Side-chain changes in a minibinder against a DUF1735 domain-containing protein

The surface that the binder covers on its target, a DUF1735 domain-containing protein from a Saprospiraceae bacterium, consists of a set of largely polar strands, a loop bearing adjacent phenylalanines, and a hydrophobic helix near the N terminus. All structures and effects on binding described here are computed rather than measured.

The target has the sequence: MKQIHFLSGLVLLISITLSCSKDNDSSQACSNFPVLSQSITLNGTSTKLSIAQLILTSEAGEDEYNMSISTVSSDCNKQTTFSLNINLPSGTKLNGTYPITDFFLADFQEFSGNYLTQVISPTSQNIVELDSGTIKVVDKGSKLYNFDLSAVLAGTGERVTLKGDVQF

The starting design, a helical minibinder of 74 residues, is: RIKYFFALQQISTYIELGQVDQLVDFLIQYAKFVDPEESIELAQQVVEEYRDNGEDDYADEFQQKFQEELDKLQ

The predicted pose of the binder on its target:
């Protein structure tokens, strides 16, 4: 078994990095989080996207979608990230309404994931699993998807929503 | 096996956030529902990652708690 550090993949290094290196086309800069020009509705509030990443892995007749969708608060103090996973039979389009299921029990066409909140001041971080709910996905082509997510968080039972277009 | 890549991302997040208890629970669930031998290998990599980062107290805590929960699975 070859030595591979868990951090060698750059995918989930979108959490806390105090780096000034992002010279993307952000319309409003935050020193601590990326800001994209697109907006999405998080828990009923219009907010800017921070990160939109899709990693699609195809293996053994199935396609695994790993998506990270982050928003940043208008005061640049809070980043909220949905990390979502779904497996589809190979060649199946990600389009439809899917239940949210526990990661270890999820089957084809069932989402699983978690909800990460990161606050700069006062510093706090919290990650919880998505316990239940649904995600409606419309594939609009060219890696543009419309999401209508409604989920219940494990532990607290809080309901969270994410609604709008995401360009990956 | 198809769960492995997302699991690596989850493990990496728990390590970054210092969430030892959640990491133990995640890998115990992995052992139960996916593959116990693969979970043990991943747990060894977690310990190595903590030690490489100079977090020996996290490594010891994780190793002890993971072994305790793993023993309950018999």

At the start, the binder's first helix lies against the strands, its second covers target F103 and F104 in the loop, and its first and third both meet target F6 in the N-terminal helix. Each trial alters the best design so far and is compared with it.

Trial 1 makes the change Q29→F in the binder's second helix, where the glutamine rests against target F104. Predicted binding is greatly reduced, and the starting design is retained. The variant cannot be placed on the target with confidence, so there are no contacts to explain the loss.

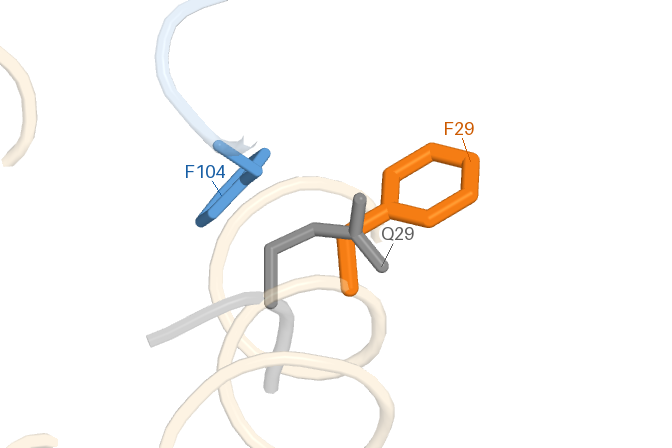
The Q29→F change beside target F104, with the old side chain in gray, the new one in orange and the target in blue. The close-ups each come from a single predicted structure, whose polar contacts are dashed; the description keeps to bonds found in a majority of the models.

Trial 2 makes Y30→W at the next binder position, whose tyrosine also lies against target F104. The change is predicted to be beneficial and is carried forward. The tryptophan keeps the same partner, and its larger ring probably covers the phenylalanine more fully. Elsewhere, binder K3, F6 and L17 gain contact with target N85, G113 and N126, respectively, while binder K3 and Q22 lose their hydrogen bonds to the target backbone.

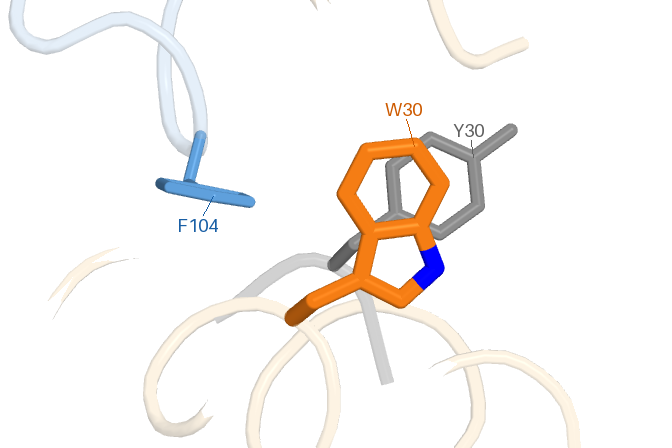
The Y30→W change beside target F104.

In trial 3, Q22→Y replaces a second-helix glutamine that now has no persistent contact with the target. This is predicted to destabilize the complex severely, and the glutamine stays. The tyrosine reaches target E129, but binder Q10 loses its hydrogen bond to target N114, and binder Q9 and L17 part from target V11 and N126. The added bulk may disturb the seating of the first helix.

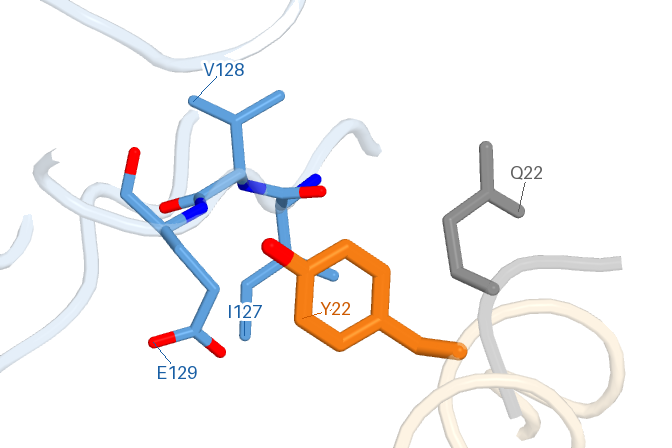
The Q22→Y change with target I127, V128 and E129.

Trial 4 introduces E16→Q in the first helix, at a glutamate touching target L18. Predicted binding is essentially unchanged, and the change is not kept. The glutamine touches target L12 instead, and the result suggests that the negative charge matters little here.

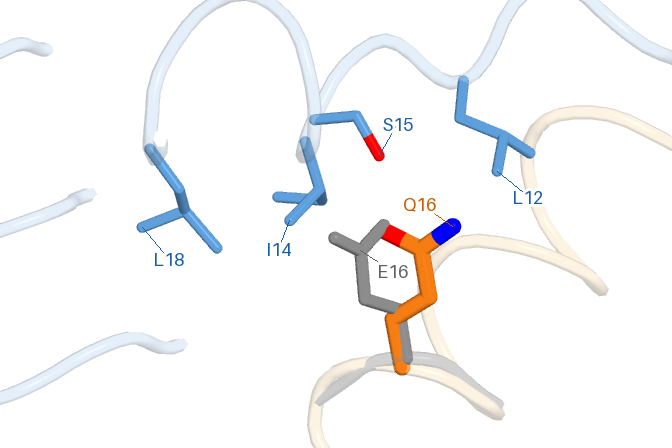
The E16→Q change with target L12, I14, S15 and L18.

Trial 5 combines S12→I and F26→K. The serine, in the first helix, touches target L10 and I14, and the phenylalanine, in the second, lies against target F103 and F104. The pair is expected to reduce affinity sharply and is discarded. The binder shifts, with the isoleucine meeting target F6, L7 and L10. The lysine forms salt bridges with target D102 and E129 and still touches target F103, but not F104. Lost aromatic packing is a plausible cause, although the effects of the two changes cannot be separated.

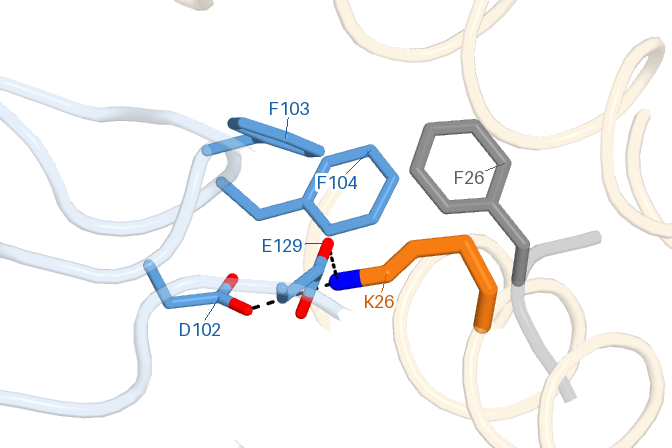
The F26→K change with target D102, F103, F104 and E129.

Trial 6 makes Q29→R at the binder glutamine that rests against target F104. Predicted binding is improved, and the change joins Y30→W in the best design so far. The binder adjusts its position, and the arginine forms salt bridges with target D102 and E129 while staying against F104. Binder Q10 gives up a hydrogen bond to target E129. Arginine may suit this boundary between aromatic and acidic surfaces because its long stem can lie along a ring while its polar tip meets carboxylates or water.

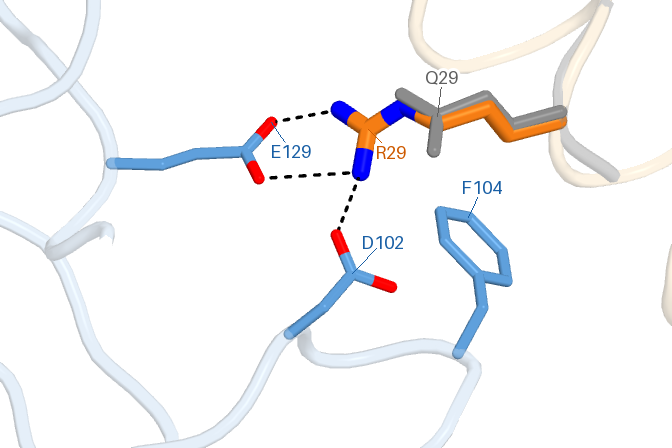
The Q29→R change with target D102, F104 and E129.

Trial 7 pairs R29→L with V46→A. The arginine engages target D102, F104 and E129, whereas the valine, in the third helix, only grazes target F6. The combination is predicted to be deleterious, and neither change is kept. The leucine retains contact with target F104 but cannot form salt bridges, and the alanine just brushes target L7. Binder Y14 also loses its hydrogen bond to target E129, and binder F33 leaves target L105. A hydrophobic side chain beside the acidic residues may be unfavorable, though the alanine could contribute as well.

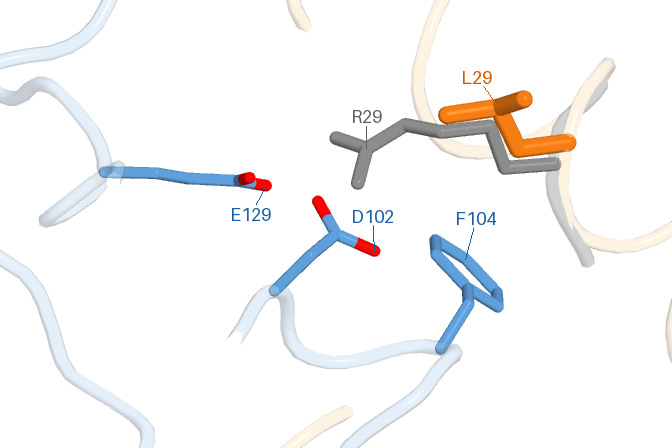
The R29→L change with target D102, F104 and E129.

Trial 8 repeats Q22→Y, now with binder R29 present and the glutamine still lacking a regular partner. Predicted binding is again greatly reduced, and the change is rejected. The tyrosine lies against target I127 and the binder moves. Binder Y14 switches its hydrogen bond from target E129 to N114, while binder Q10 and T13 lose their packing against target N114 and I127. In both settings, a large ring here appears to gain its own contact at the expense of the first helix.

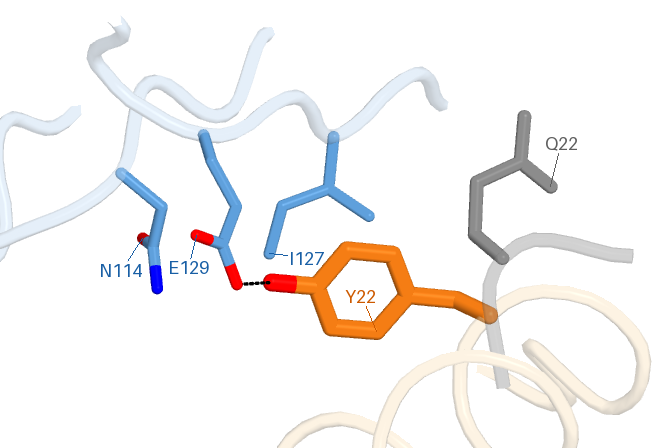
The Q22→Y change with target N114, I127 and E129.

In trial 9, R1→L replaces the binder's N-terminal arginine, which forms a salt bridge with target E62 and touches target N87. The change is predicted to be neutral and is not adopted. The leucine finds no lasting partner, which suggests that this salt bridge, probably exposed and mobile, contributes little.

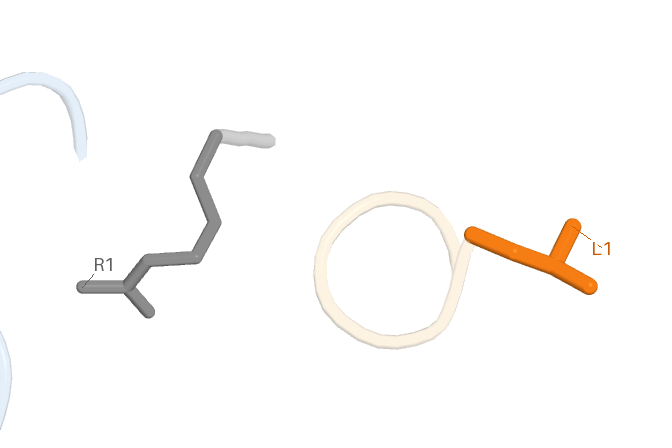
The R1→L change, with the old binder laid onto the new pose and no target residue near enough to be drawn.

Trial 10 reverses a charge in the third helix with E49→R, at a glutamate in marginal contact with target L7. No appreciable effect on affinity is expected, and the glutamate remains. The arginine only skims target L7 and V11, so the position is probably too peripheral for its charge to matter.

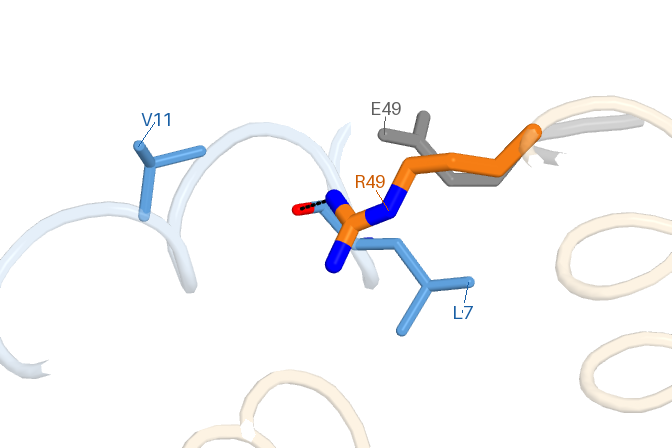
The E49→R change with target L7 and V11.

Trial 11 combines Q9→M and Q45→S. Binder Q9, in the first helix, lightly touches target L10, L12 and L13. Binder Q45, in the third, hydrogen-bonds to the backbone of target I4 and lies against target F6. Predicted binding is about the same, and both glutamines are retained. The methionine makes no consistent contact and the serine touches target I4, hinting that these contacts with the target's N-terminal segment are dispensable.

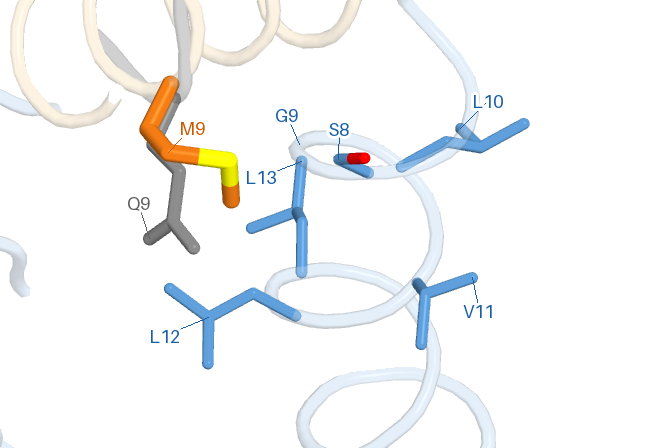
The Q9→M change with target residues S8 through L13.

Trial 12 makes F5→P and Q10→L, both in the first helix. The phenylalanine touches target I55 and N66, and the glutamine lies against target N114 and hydrogen-bonds to it. Together the changes are predicted to stabilize the complex, and both are carried forward. The proline only grazes target L10, whereas the new leucine fits against target N114, I127 and E129. Binder Q19 gains contact with target N126, although binder Y14 loses its hydrogen bond to target E129 and binder D25 comes close to that like charge. The leucine may offer better nonpolar packing across the strands, and proline is often tolerated at the start of a helix, but neither can be credited alone.

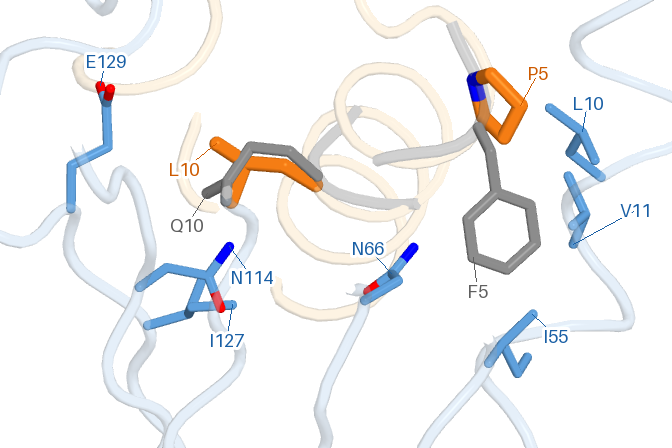
The Q10→L and F5→P changes with target L10, V11, I55, N66, N114, I127 and E129.

Trial 13 introduces K3→R and L10→V. The lysine, in the binder's opening loop, hydrogen-bonds to target N85 and N87 and touches target F103, while the leucine spans target N114, I127 and E129. A large reduction in affinity is expected, and the pair is discarded. The arginine hydrogen-bonds to target N85 and S112 and to the backbone at target N85, D107 and E110, but the valine scarcely reaches target N114. Being shorter and less suited to a helix than leucine, valine is a likely source of the loss, though accommodating the arginine may also carry a cost.

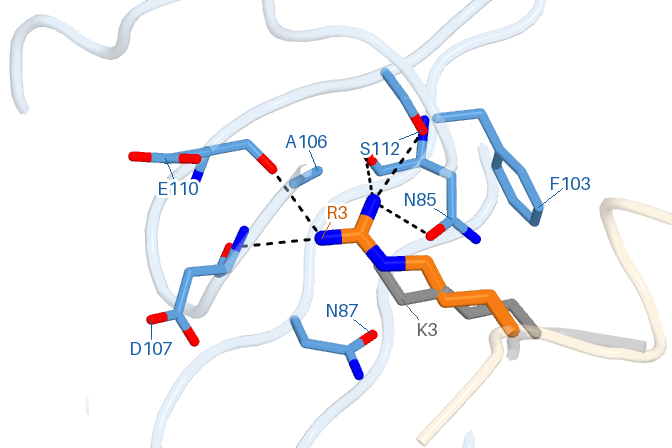
The K3→R change with target N85, N87, F103, A106, D107, E110 and S112.

Trial 14 pairs S12→L with F33→N. The serine now only brushes target I14, and the phenylalanine, in the second helix, covers target F104 and L105. The pair is predicted to be neutral and is not kept. The leucine meets target L10 and L13, while the asparagine keeps only target F104. Either both positions are tolerant or a gain at one offsets a loss at the other.

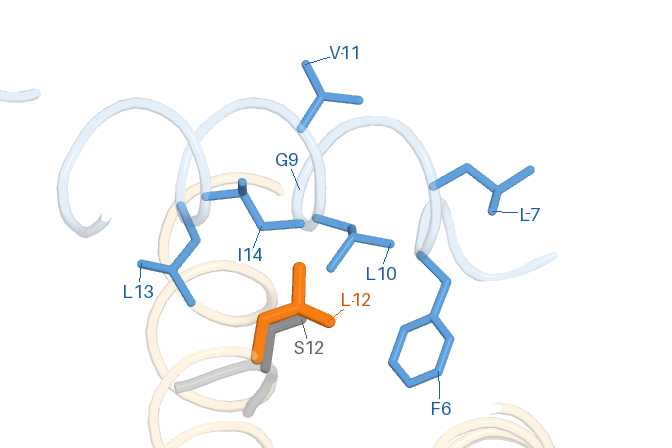
The S12→L change with target F6, L7, G9, L10, V11, L13 and I14.

Trial 15 makes E16→S and F26→N. The glutamate has only a glancing contact with target I14, whereas the phenylalanine sits against target F103, F104 and E129. The changes are predicted to be strongly deleterious, and the best design so far stands. The serine has no stable partner, and the asparagine touches target F104 and hydrogen-bonds to target E129 but no longer reaches F103. As in trial 5, a polar contact seems a poor substitute for a ring spanning both target phenylalanines, although neither trial isolates binder position 26.

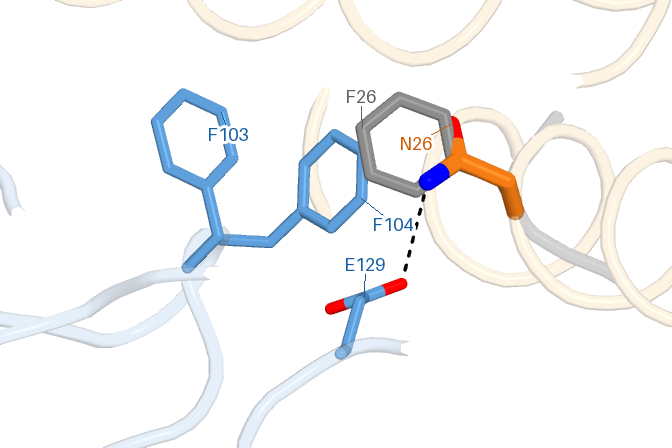
The F26→N change with target F103, F104 and E129.

In trial 16, F6→L shrinks a residue of the binder's first helix that contacts target N66, S83, L84, N85, F103 and G113. Predicted binding is effectively unchanged, and the phenylalanine stays. The leucine keeps only target N85 and F103, while binder Y14 regains its hydrogen bond to target E129 and binder L10 parts from target N114. A smaller hydrophobic side chain may preserve the packing that matters most here.

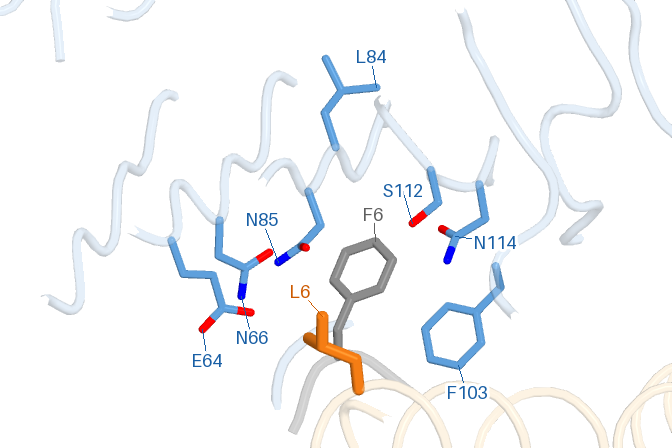
The F6→L change with target E64, N66, L84, N85, F103, S112 and N114.

Trial 17 makes R29→T, replacing the arginine that pairs with target D102 and E129 and lies along target F104. The change is predicted neither to stabilize nor to destabilize the complex appreciably, and the arginine is retained. The threonine touches only target F104, and binder F33 loses contact with the loop, but binder D25 is no longer close to target E129. The salt bridges therefore appear not to be essential, perhaps because relief of that repulsion offsets their loss.

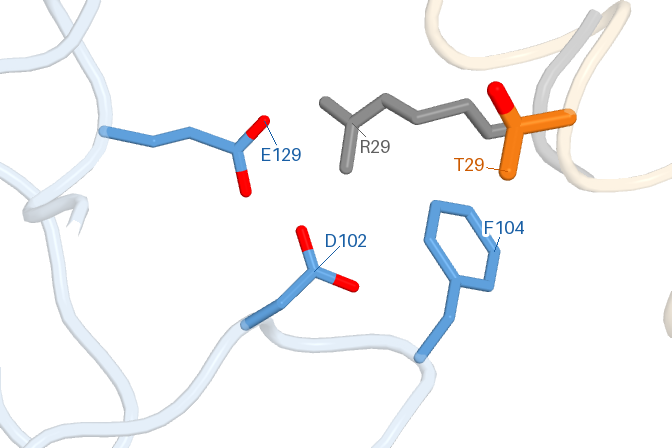
The R29→T change with target D102, F104 and E129.

The best design overall carries F5→P, Q10→L, Q29→R and Y30→W. Its predicted binding is greatly improved over that of the starting design, and its interface is modelled with confidence.

Its sequence is: RIKYPFALQLISTYIELGQVDQLVDFLIRWAKFVDPEESIELAQQVVEEYRDNGEDDYADEFQQKFQEELDKLQ

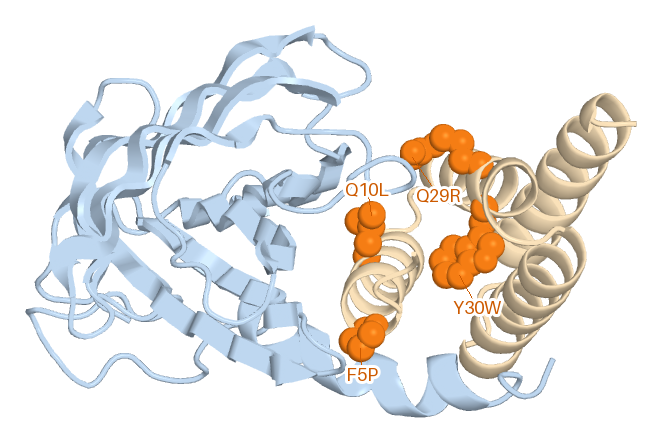
The whole final complex, with the target in pale blue, the binder in pale orange and the side chains that differ from the start as orange spheres.

The predictions favor a binder that covers target F103 and F104 with aromatic side chains, namely phenylalanine at binder position 26 and tryptophan at 30. Over the strands, they favor leucine at binder position 10, against target N114, I127 and E129, in combination with proline at binder position 5. Either phenylalanine or leucine serves at binder position 6. Binder position 29, beside target D102 and E129, fares best with arginine or threonine, and fares worse in the variants carrying phenylalanine or leucine. The binder's first residue and the positions along the edge of the target's N-terminal helix appear comparatively tolerant.

The predictions disfavor tyrosine at binder position 22 and, on the evidence of paired changes, a polar residue at 26 or a shorter one at 10. On this surface, they favor preserving close packing over the phenylalanine loop and the neighboring strands above trading it for new hydrogen bonds or salt bridges.